# Fitting a minibinder to a TauD/TfdA-like protein

The surface that this binder covers is made of strands, loops and a short helical stretch, with hydrophobic side chains lying among charged ones. It belongs to a TauD/TfdA-like domain-containing protein from Gammaproteobacteria.

Target sequence: MDHSYDGLHAAIRNHGYVSLNARPSMSVSQTMQELALYMGGSVVAGRNRKVLETLKTLRADEAPLSSLSRFSGAGAQPWHVDGSHLPIPPRYLILGCHSINGGGAPPTQLLKVKDAGFSLLASRRETFTVKNGRSSFYSTIANTDRTWIRFDPACMTAHTEEGRTIFEELESHSLQPSLNLEWTAGVILIVDNWTVLHRRGNASGIGHRTLLRISLKDWI

Starting minibinder, 64 residues: MITDEEVLAIGRKNFFDDSEDDELPVYVIEFTREDVARLREYVADMTYEEAEDELIEFFEGLRW

Folding the sequences together gives this model.
């Protein structure tokens, strides 16, 4: 193990996330794979069965996509936790910026559960339907031990007005992100997905970026 | 050539949408039939497998 990662676990536990740069002698993906191994190697495959996933933005220079520009427009996507459709969401996410092209590429925004006043969410016992394809299950937002949350309006349906109020509180204009990360090539972000929500920020610029993602069940 | 229906099927398969509406919801984003046609044009020169990977990468990019 490389001693240069000493203190990483404590930093993530204290702040919910940490950013660092890829090693000068390695690609972003190689550094991310080294980090995943350092963190215990509990990797999870994504939607296309890949452990190392690629995430792309809309390319503004492709004319057939002009009607899709509303997805590149002002405003941010909803707050969420990756893997809210799973029985237990992955705990750690490693994101790396492979490339940046143009100016104004969308940032990533983070929101710590503790900074969002989520004592309300953690104490709530309202049950939501969670969809996973044609299957579904019932769940609260926080688990019994309050060690992790799930939250994703894309796969969770509120059945009560109290549940809907929780969703509305998270989409409130008064919520400020804990971090607004402007990506540059070679930057790596590690997130505690059990205690930090994320979203894509304003995408009205013409720049785009390609991100890579590795998801981990836990840190061994 | 990839069809509009194949674009809809890729989205439904990979993003847990059981709707049979003409719209494709991905991550609370409603893709109209016009949007689907633009996505089809975007992947027009790809094989089905290449188009599926490309569209997954685009849709996942909407979240980060």
């Amino acid at each position: 193990m490389d001693h240069s990662y000493d203190g990483l676990h404590a930093a993530i536990r204290n702040h919910g996330y940490v950013s660092l740069n890829a090693r000068p002698s390695m690609s972003v993906s190689q550094t991310m794979q080294e980090l995943a191994l350092y963190m215990g190697g509990s990797v999870v495959a994504g939607r296309n069965r890949k452990v190392l996933e690629t995430l792309k933005t809309l390319r503004a220079d492709e004319a057939p996509l002009s009607s899709l520009s509303r997805f590149s427009g002002a405003g941010a996507q909803p707050w969420h936790v990756d893997g809210s459709h799973l029985p237990i969401p992955p705990r750690y996410l490693i994101l790396g910026c492979h490339s940046i092209n143009g100016g104004g590429a969308p940032p990533t925004q983070l929101l710590k559960v503790k900074d969002a006043g989520f004592s309300l969410l953690a104490s709530r016992r309202e049950t939501f339907t969670v969809k996973n394809g044609r299957s579904s299950f019932y769940s609260t937002i926080a688990n019994t031990d309050r060690t992790w949350i799930r939250f994703d309006p894309a796969c969770m349906t509120a059945h009560t007005e109290e549940g809907r109020t929780i969703f509305e509180e998270l989409e409130s204009h008064s919520l400020q992100p804990s971090l607004n990360l402007e990506w540059t090539a070679g930057v790596i972000l590690i997130v505690d997905n059990w205690t930090v929500l994320h979203r894509r920020g304003n995408a009205s610029g013409i720049g785009h970026r390609t991100l890579l993602r590795i998801s981990l069940k836990d840190w061994i | 050539m990839i069809t509009d229906e194949e674009v809809l099927a890729i989205g439904r398969k990979n993003f847990f949408d059981d709707s049979e509406d003409d719209e494709l919801p991905v991550y609370v984003i409603e893709f109209t039939r016009e949007d689907v046609a633009r996505l089809r044009e975007y992947v027009a020169d790809m094989t089905y497998e290449e188009a599926e990977d490309e569209l997954i990468e685009f849709f996942e990019g909407l979240r980060w």

All structures and binding effects here are computed, and none has been checked by experiment. Each step mutates the parent, meaning the best binder so far.

## Step 1: F16I and L62P

Problem: Binder Phe16, in a loop, rests against target Arg47, His85, Asn132 and Gly133. Binder Leu62, in helix 3, grazes target Phe71, Gln77 and Arg200. What do F16I and L62P do together?

Solution: They cause a large predicted loss, and the parent stays. The model cannot place the variant reliably. Proline may disrupt the helix and isoleucine may fit the loop's site poorly, but their effects cannot be separated.

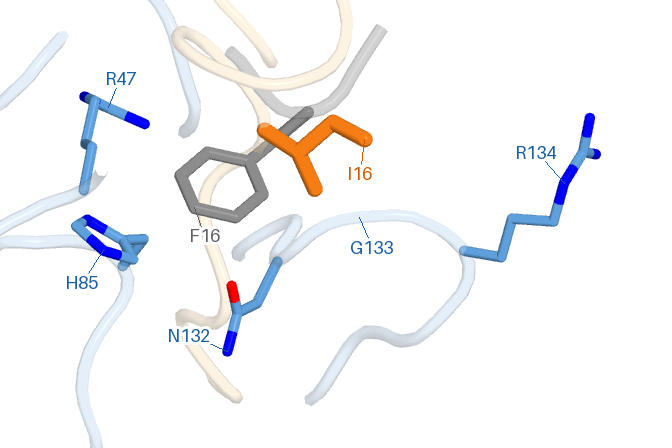
F16I laid onto the parent's pose, with the old side chain gray, the new one orange, and target Arg47, His85, Asn132 and Gly133 blue. These views use one predicted model apiece and draw its polar contacts as dashes; only those that persist from model to model count as bonds in the text.

## Step 2: D35L and E41R

Problem: In binder helix 2, Asp35 touches target Leu68 and Phe71 and forms a salt bridge with target Arg70. Binder Glu41 meets target Pro64. How do D35L and E41R fare?

Solution: The variant is far less likely to bind, by the model, and is dropped. No dependable pose emerges. Removing two acids and adding a base may suit this arginine-rich site poorly.

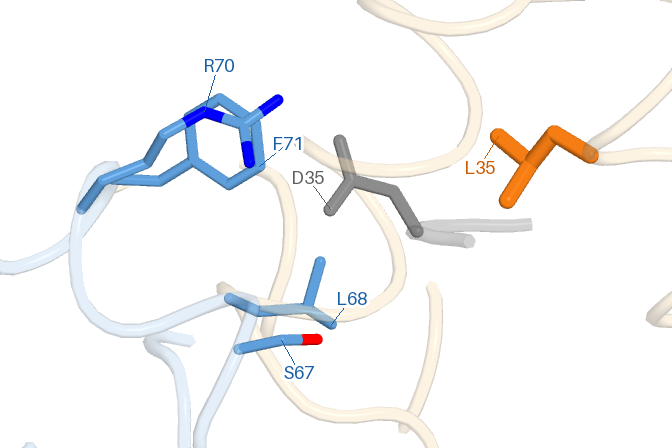
D35L laid onto the parent's pose, near target Leu68, Arg70 and Phe71.

## Step 3: E30I

Problem: Binder Glu30, in strand 2, makes a backbone hydrogen bond to target Arg70. What follows from E30I?

Solution: A predicted gain follows, and E30I is carried forward. The backbone bond moves to target Ser69, and binder Asp18 gains a salt bridge with target Arg134. Binder Ile29 and Phe31 leave target Phe71, while binder Asp35 loses its salt bridge. Isoleucine's preference for strands may help this segment settle differently.

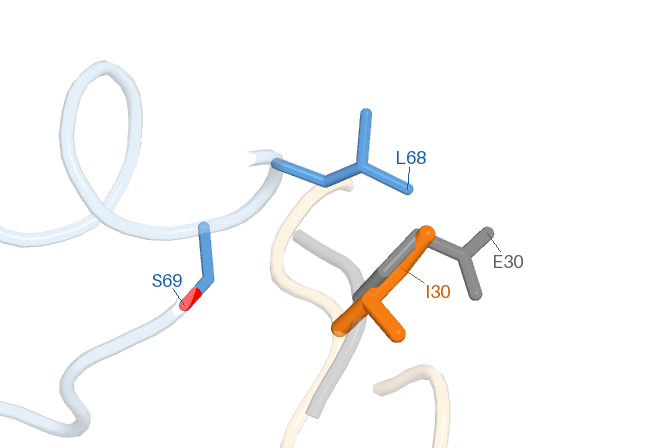
E30I beside target Leu68 and Ser69.

## Step 4: E6D and P25K

Problem: Binder Glu6, in helix 1, and Pro25, in strand 1, have no lasting contact with the target. Do E6D and P25K matter?

Solution: The variant is predicted to bind more tightly and becomes the parent. Neither new residue steadily touches the target. Binder Ile29 regains target Phe71, binder Gly61 adds a backbone hydrogen bond to target Arg200, and binder Asp18 loses its salt bridge. The benefit seems indirect and cannot be assigned to either mutation.

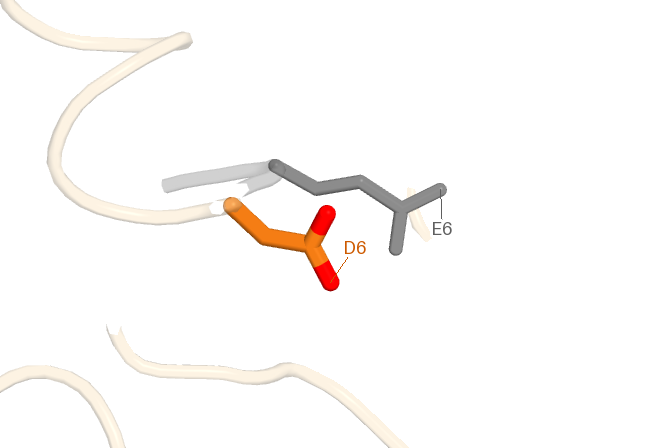
E6D, with no target residue near enough to draw.

## Step 5: R63F

Problem: Binder Arg63, in helix 3, lies against target His80, hydrogen-bonds to it and forms a salt bridge with target Asp152. What does R63F do?

Solution: It brings a predicted loss, so arginine stays. Phenylalanine still contacts target His80, with a backbone hydrogen bond, but cannot pair with the aspartate. The missing positive charge is the likely cost.

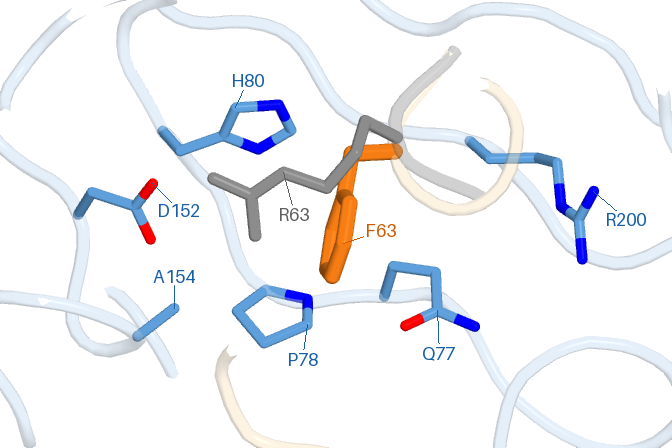
R63F near target His80, Asp152 and Arg200.

## Step 6: E57D

Problem: Binder Glu57, in helix 3, touches target Thr54 and Lys56, holding the lysine through a backbone-to-backbone hydrogen bond and a salt bridge. How does the shorter acid of E57D compare?

Solution: Predicted binding is essentially unchanged, and the parent stays. Aspartate keeps the packing and backbone bond but loses the salt bridge, suggesting that this charge pair adds little.

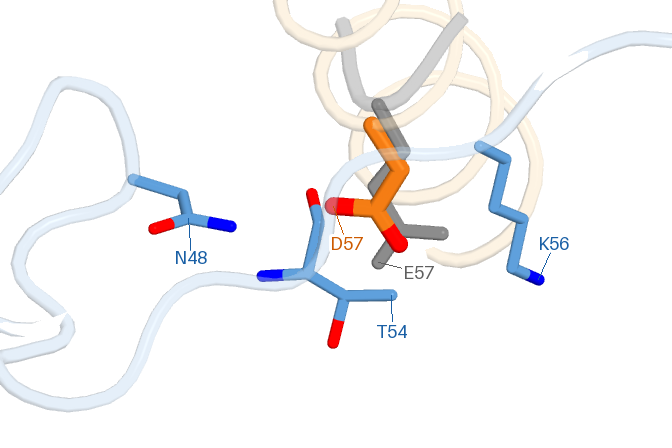
E57D beside target Asn48, Thr54 and Lys56.

## Step 7: W64Q

Problem: The binder's terminal Trp64 nestles among target Leu55, Asp82, Leu93, Leu95, Thr108 and His198. It hydrogen-bonds to target Asp82 and His198, with backbone bonds to Thr108 and Arg209. What happens with W64Q?

Solution: Binding is predicted to be much weaker, and the mutation is dropped. Glutamine preserves the hydrogen bonds but packs only against target Leu55. Filling this pocket with a large ring appears to supply something that polar bonds cannot.

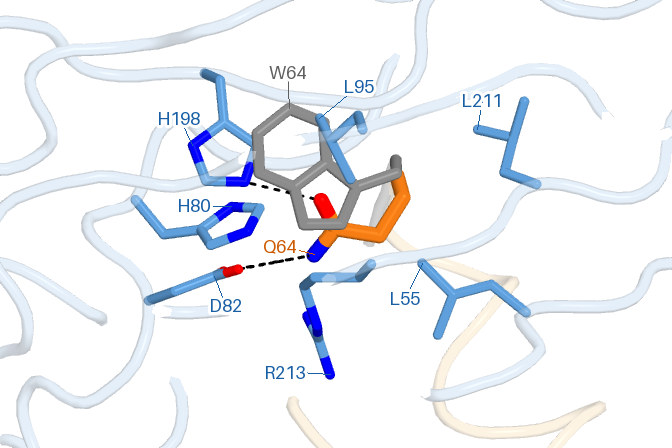
W64Q among target Leu55, Asp82, Leu95 and His198.

## Step 8: Y27I

Problem: Binder Tyr27, in a loop, hydrogen-bonds to target Arg47 and touches target Ala154. What is the effect of Y27I?

Solution: The predicted loss is large, so tyrosine stays. Isoleucine still meets the alanine but has no hydroxyl to offer the arginine. Tyrosine's reach and polar tip probably both matter.

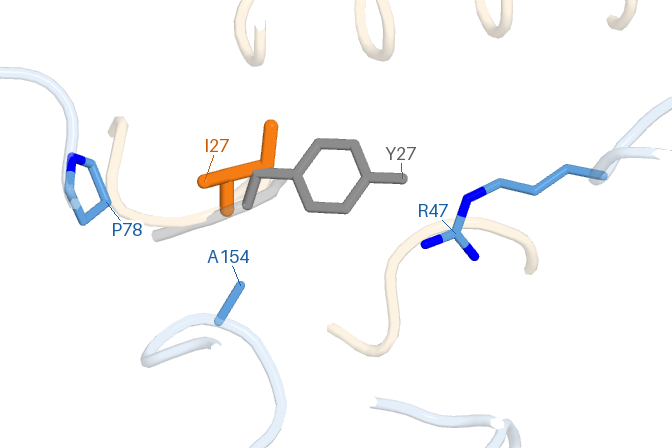
Y27I near target Arg47, Pro78 and Ala154.

## Step 9: V28N

Problem: Binder Val28, in the same loop, sits against target Pro78, Pro153 and Ala154. How does V28N fare?

Solution: By the model, the variant is more likely to bind, and it becomes the parent. Asparagine keeps the contact with target Ala154 and trades packing against the prolines for a hydrogen bond to the backbone of target Pro153. That bond plausibly outweighs the lost packing.

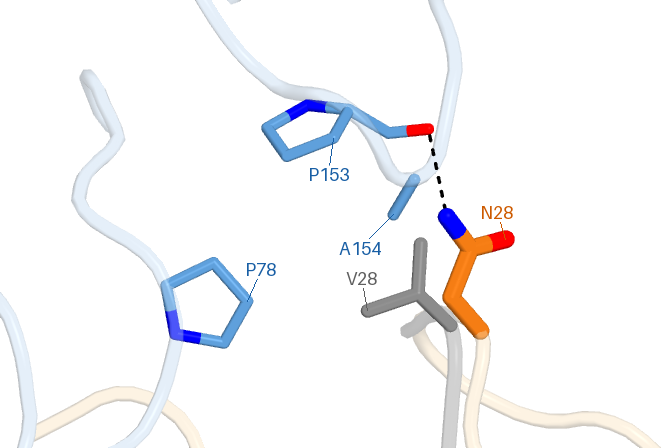
V28N beside target Pro78, Pro153 and Ala154.

## Step 10: E57K and L62E

Problem: In binder helix 3, Glu57 pairs with target Lys56, and binder Leu62 now rests on target Ser67. What do E57K and L62E do?

Solution: Together they give a predicted loss and are dropped. Binder Lys57 keeps the packing and backbone bond without the salt bridge. Binder Glu62 leaves the serine for a salt bridge with target Arg200. Either the charge reversal or the loss of leucine could be responsible.

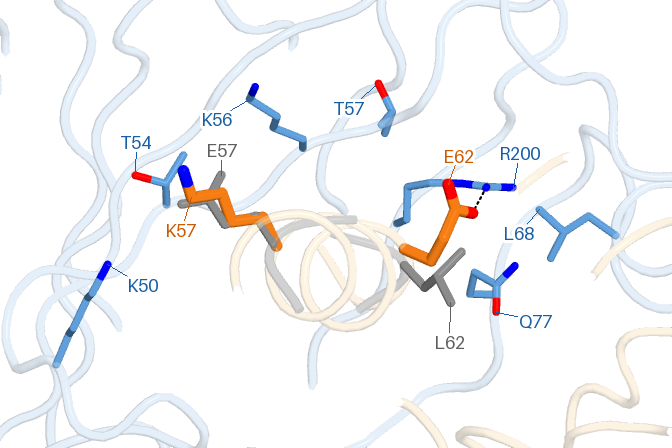
E57K and L62E with target Thr54, Lys56, Gln77 and Arg200.

## Step 11: L62H

Problem: L62H puts a polar ring where binder Leu62 meets target Ser67. How does predicted binding respond?

Solution: It weakens in the model, and leucine stays. Histidine touches target Phe71 and makes a backbone hydrogen bond to target Arg200. Binder Ile30 and Asp35 also gain bonds to target Arg70. These added contacts do not explain the loss, though a nonpolar side chain may simply fit better here.

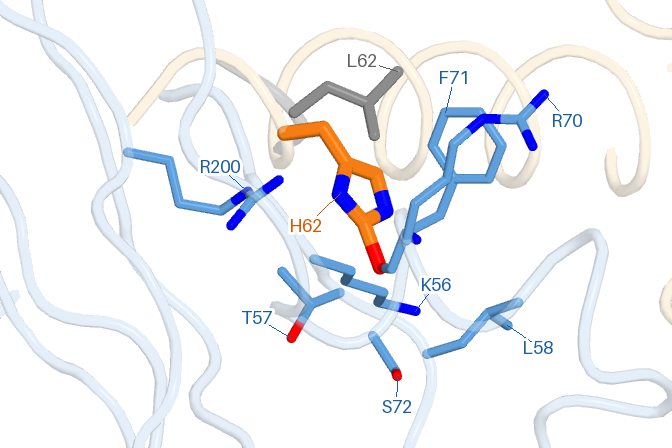
L62H near target Arg70, Phe71 and Arg200.

## Step 12: L39Y and F58M

Problem: Binder Leu39, in helix 2, touches target Pro64. Binder Phe58, in helix 3, covers target Leu58, Pro64 and Ser67. What comes of L39Y with F58M?

Solution: The variant is predicted to bind far more weakly and is set aside. The binder shifts, its tyrosine meeting target Leu65 and its methionine keeping only target Leu58 and Pro64. Added bulk at one position, a lost ring at the other, or both may spoil the fit.

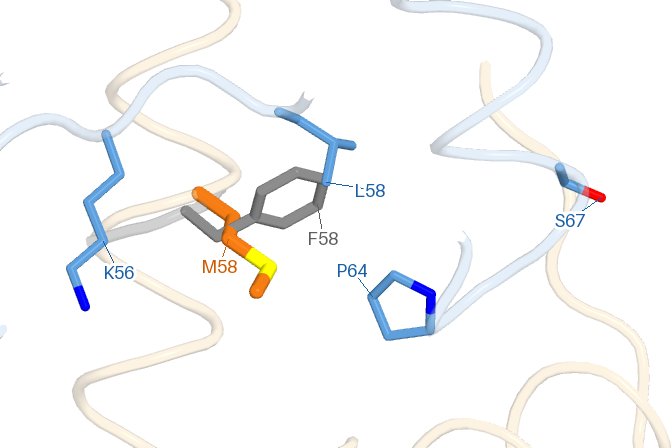
F58M beside target Leu58, Pro64 and Ser67.

## Step 13: F15I and F16I

Problem: Binder Phe15, in helix 1, leans on target Arg47. Binder Phe16 now touches target Gly133 and makes a backbone hydrogen bond to target Lys131. How do F15I and F16I compare?

Solution: The result is a predicted loss, and both phenylalanines stay. Binder Ile15 still meets the arginine, but Ile16 gives up its former partners for target His85 and Cys155. Flat rings may suit this surface better, although neither mutation is tested alone.

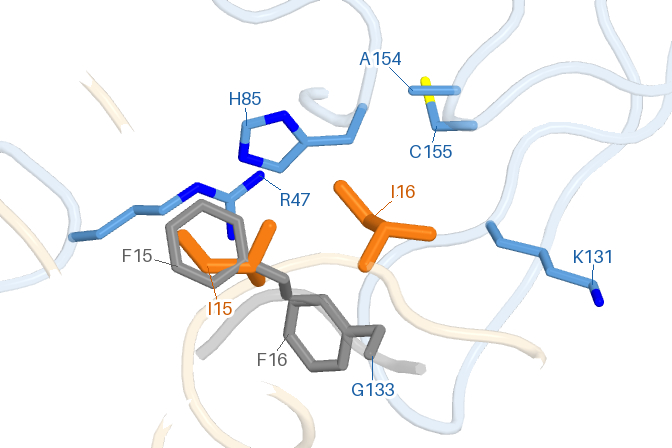
F15I and F16I, with the old binder laid onto the new pose, near target Arg47, His85, Lys131, Gly133 and Cys155.

## Step 14: E57Q and W64Q

Problem: Binder Glu57 pairs with target Lys56, while binder Trp64 fills its pocket, now also touching target Val191. What happens when E57Q accompanies W64Q?

Solution: There is a large predicted loss, and the parent stays. Binder Gln57 replaces the salt bridge with a hydrogen bond. Binder Gln64 again keeps its hydrogen bonds but loses most packing, which step 7 suggests is enough to explain the result.

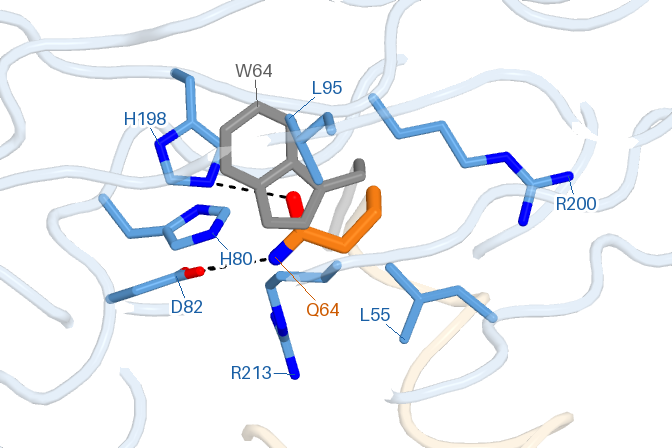
W64Q with target Leu55, Asp82, Leu95 and His198.

## Step 15: L62E

Problem: Binder Leu62 lies against target Ser67. What does L62E do alone?

Solution: The variant is much less likely to bind, by the model, and is dropped. Glutamate again pairs with target Arg200, which apparently fails to repay the cost of putting a charge in leucine's place. The loss exceeds that in step 10, so E57K seems to soften it, for reasons the contacts do not reveal.

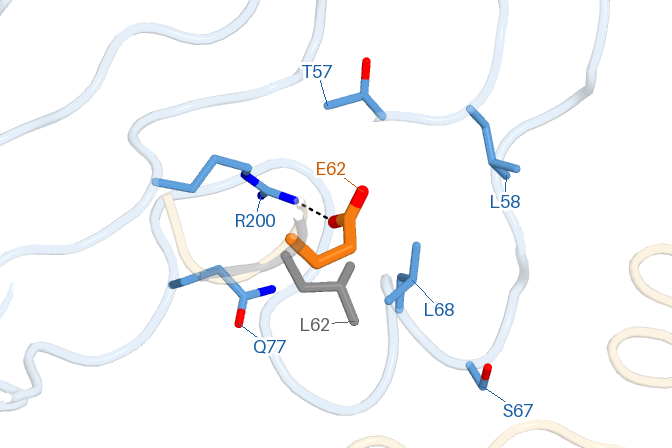
L62E near target Ser67, Gln77 and Arg200.

## Step 16: E57V and W64S

Problem: Binder Glu57 contacts target Thr54 and Lys56, and binder Trp64 occupies the leucine-lined pocket. How do the smaller side chains of E57V and W64S fare?

Solution: Much weaker binding is predicted, so neither is kept. Valine retains the packing and backbone bond but not the salt bridge. Serine keeps only the backbone bonds to target Thr108 and Arg209. Given step 7, the emptied pocket is the likelier cause.

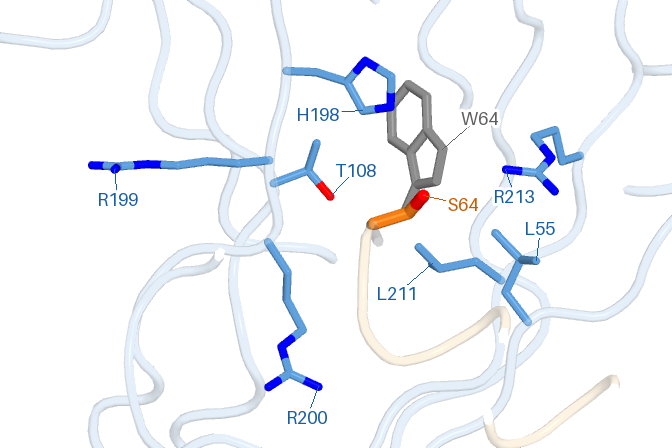
W64S among target Leu55, Thr108 and His198.

## Step 17: D35Y

Problem: Binder Asp35, in helix 2, now touches target Pro64 and hydrogen-bonds to the backbone of target Leu65 and Ser66, and to the serine's side chain. What does D35Y do?

Solution: It produces a predicted loss, and aspartate stays. Tyrosine exchanges those bonds for packing against target Leu58 and Leu68. Binder Tyr27, Asn28 and Asp53 also lose contacts, although binder Glu23 gains a salt bridge with target Arg70. A small acid probably suits the target's backbone amides better than a bulky ring.

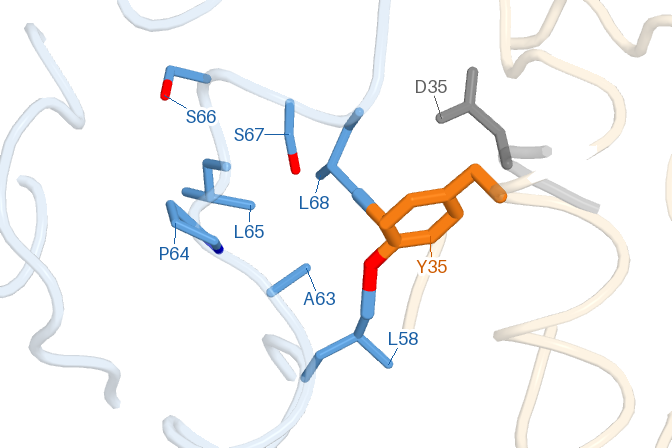
D35Y near target Leu58, Pro64, Leu65, Ser66 and Leu68.

## Step 18: Y27G

Problem: Binder Tyr27 spans from its loop to target Arg47 and Ala154. What follows from Y27G?

Solution: A large predicted loss follows, and the parent stays. Glycine only brushes the alanine. Binder Asn14 and Phe15 also lose target Arg47, and binder Phe16 loses target Gly133. Together with step 8, this suggests that tyrosine's link to the arginine helps secure this region.

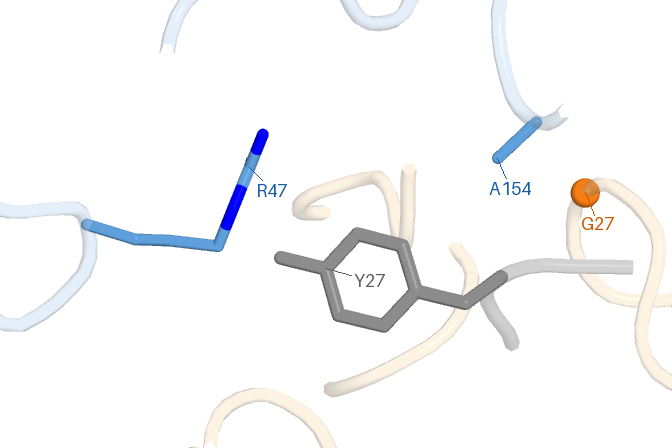
Y27G with target Arg47 and Ala154.

## The best design

The parent from step 9 ranks best. It carries E6D, P25K, V28N and E30I, and is predicted to bind far more tightly than the start.

Its sequence: MITDEDVLAIGRKNFFDDSEDDELKVYNIIFTREDVARLREYVADMTYEEAEDELIEFFEGLRW

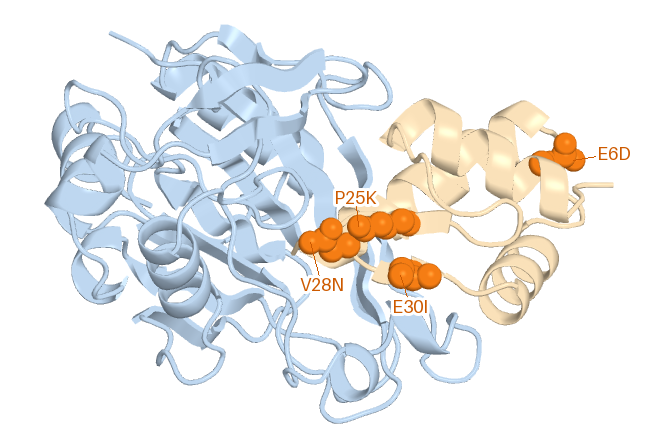
The whole final complex, with the target pale blue, the binder pale orange, and the side chains changed by E6D, P25K, V28N and E30I as orange spheres.

## What this target wants

The predictions favor tryptophan at binder position 64, filling the leucine-lined pocket while bonding to target Asp82 and His198, and tyrosine at 27, reaching target Arg47. They also favor nonpolar leucine at binder position 62, arginine at 63 opposite target Asp152, and small polar side chains that bond to the target's backbone: asparagine at 28 and aspartate at 35. Isoleucine is preferred to glutamate at 30.

Support for binder Phe15, Phe16, Leu39 and Phe58, and for Asp6 and Lys25, comes only from paired mutations. Binder position 57 tolerates a shorter acid without its salt bridge.

The predictions argue against shrinking binder Trp64 or Tyr27, making position 62 polar or acidic, and putting aromatic rings at 35 or 63. In these models, a new salt bridge or a preserved hydrogen bond does not reliably make up for lost hydrophobic fit.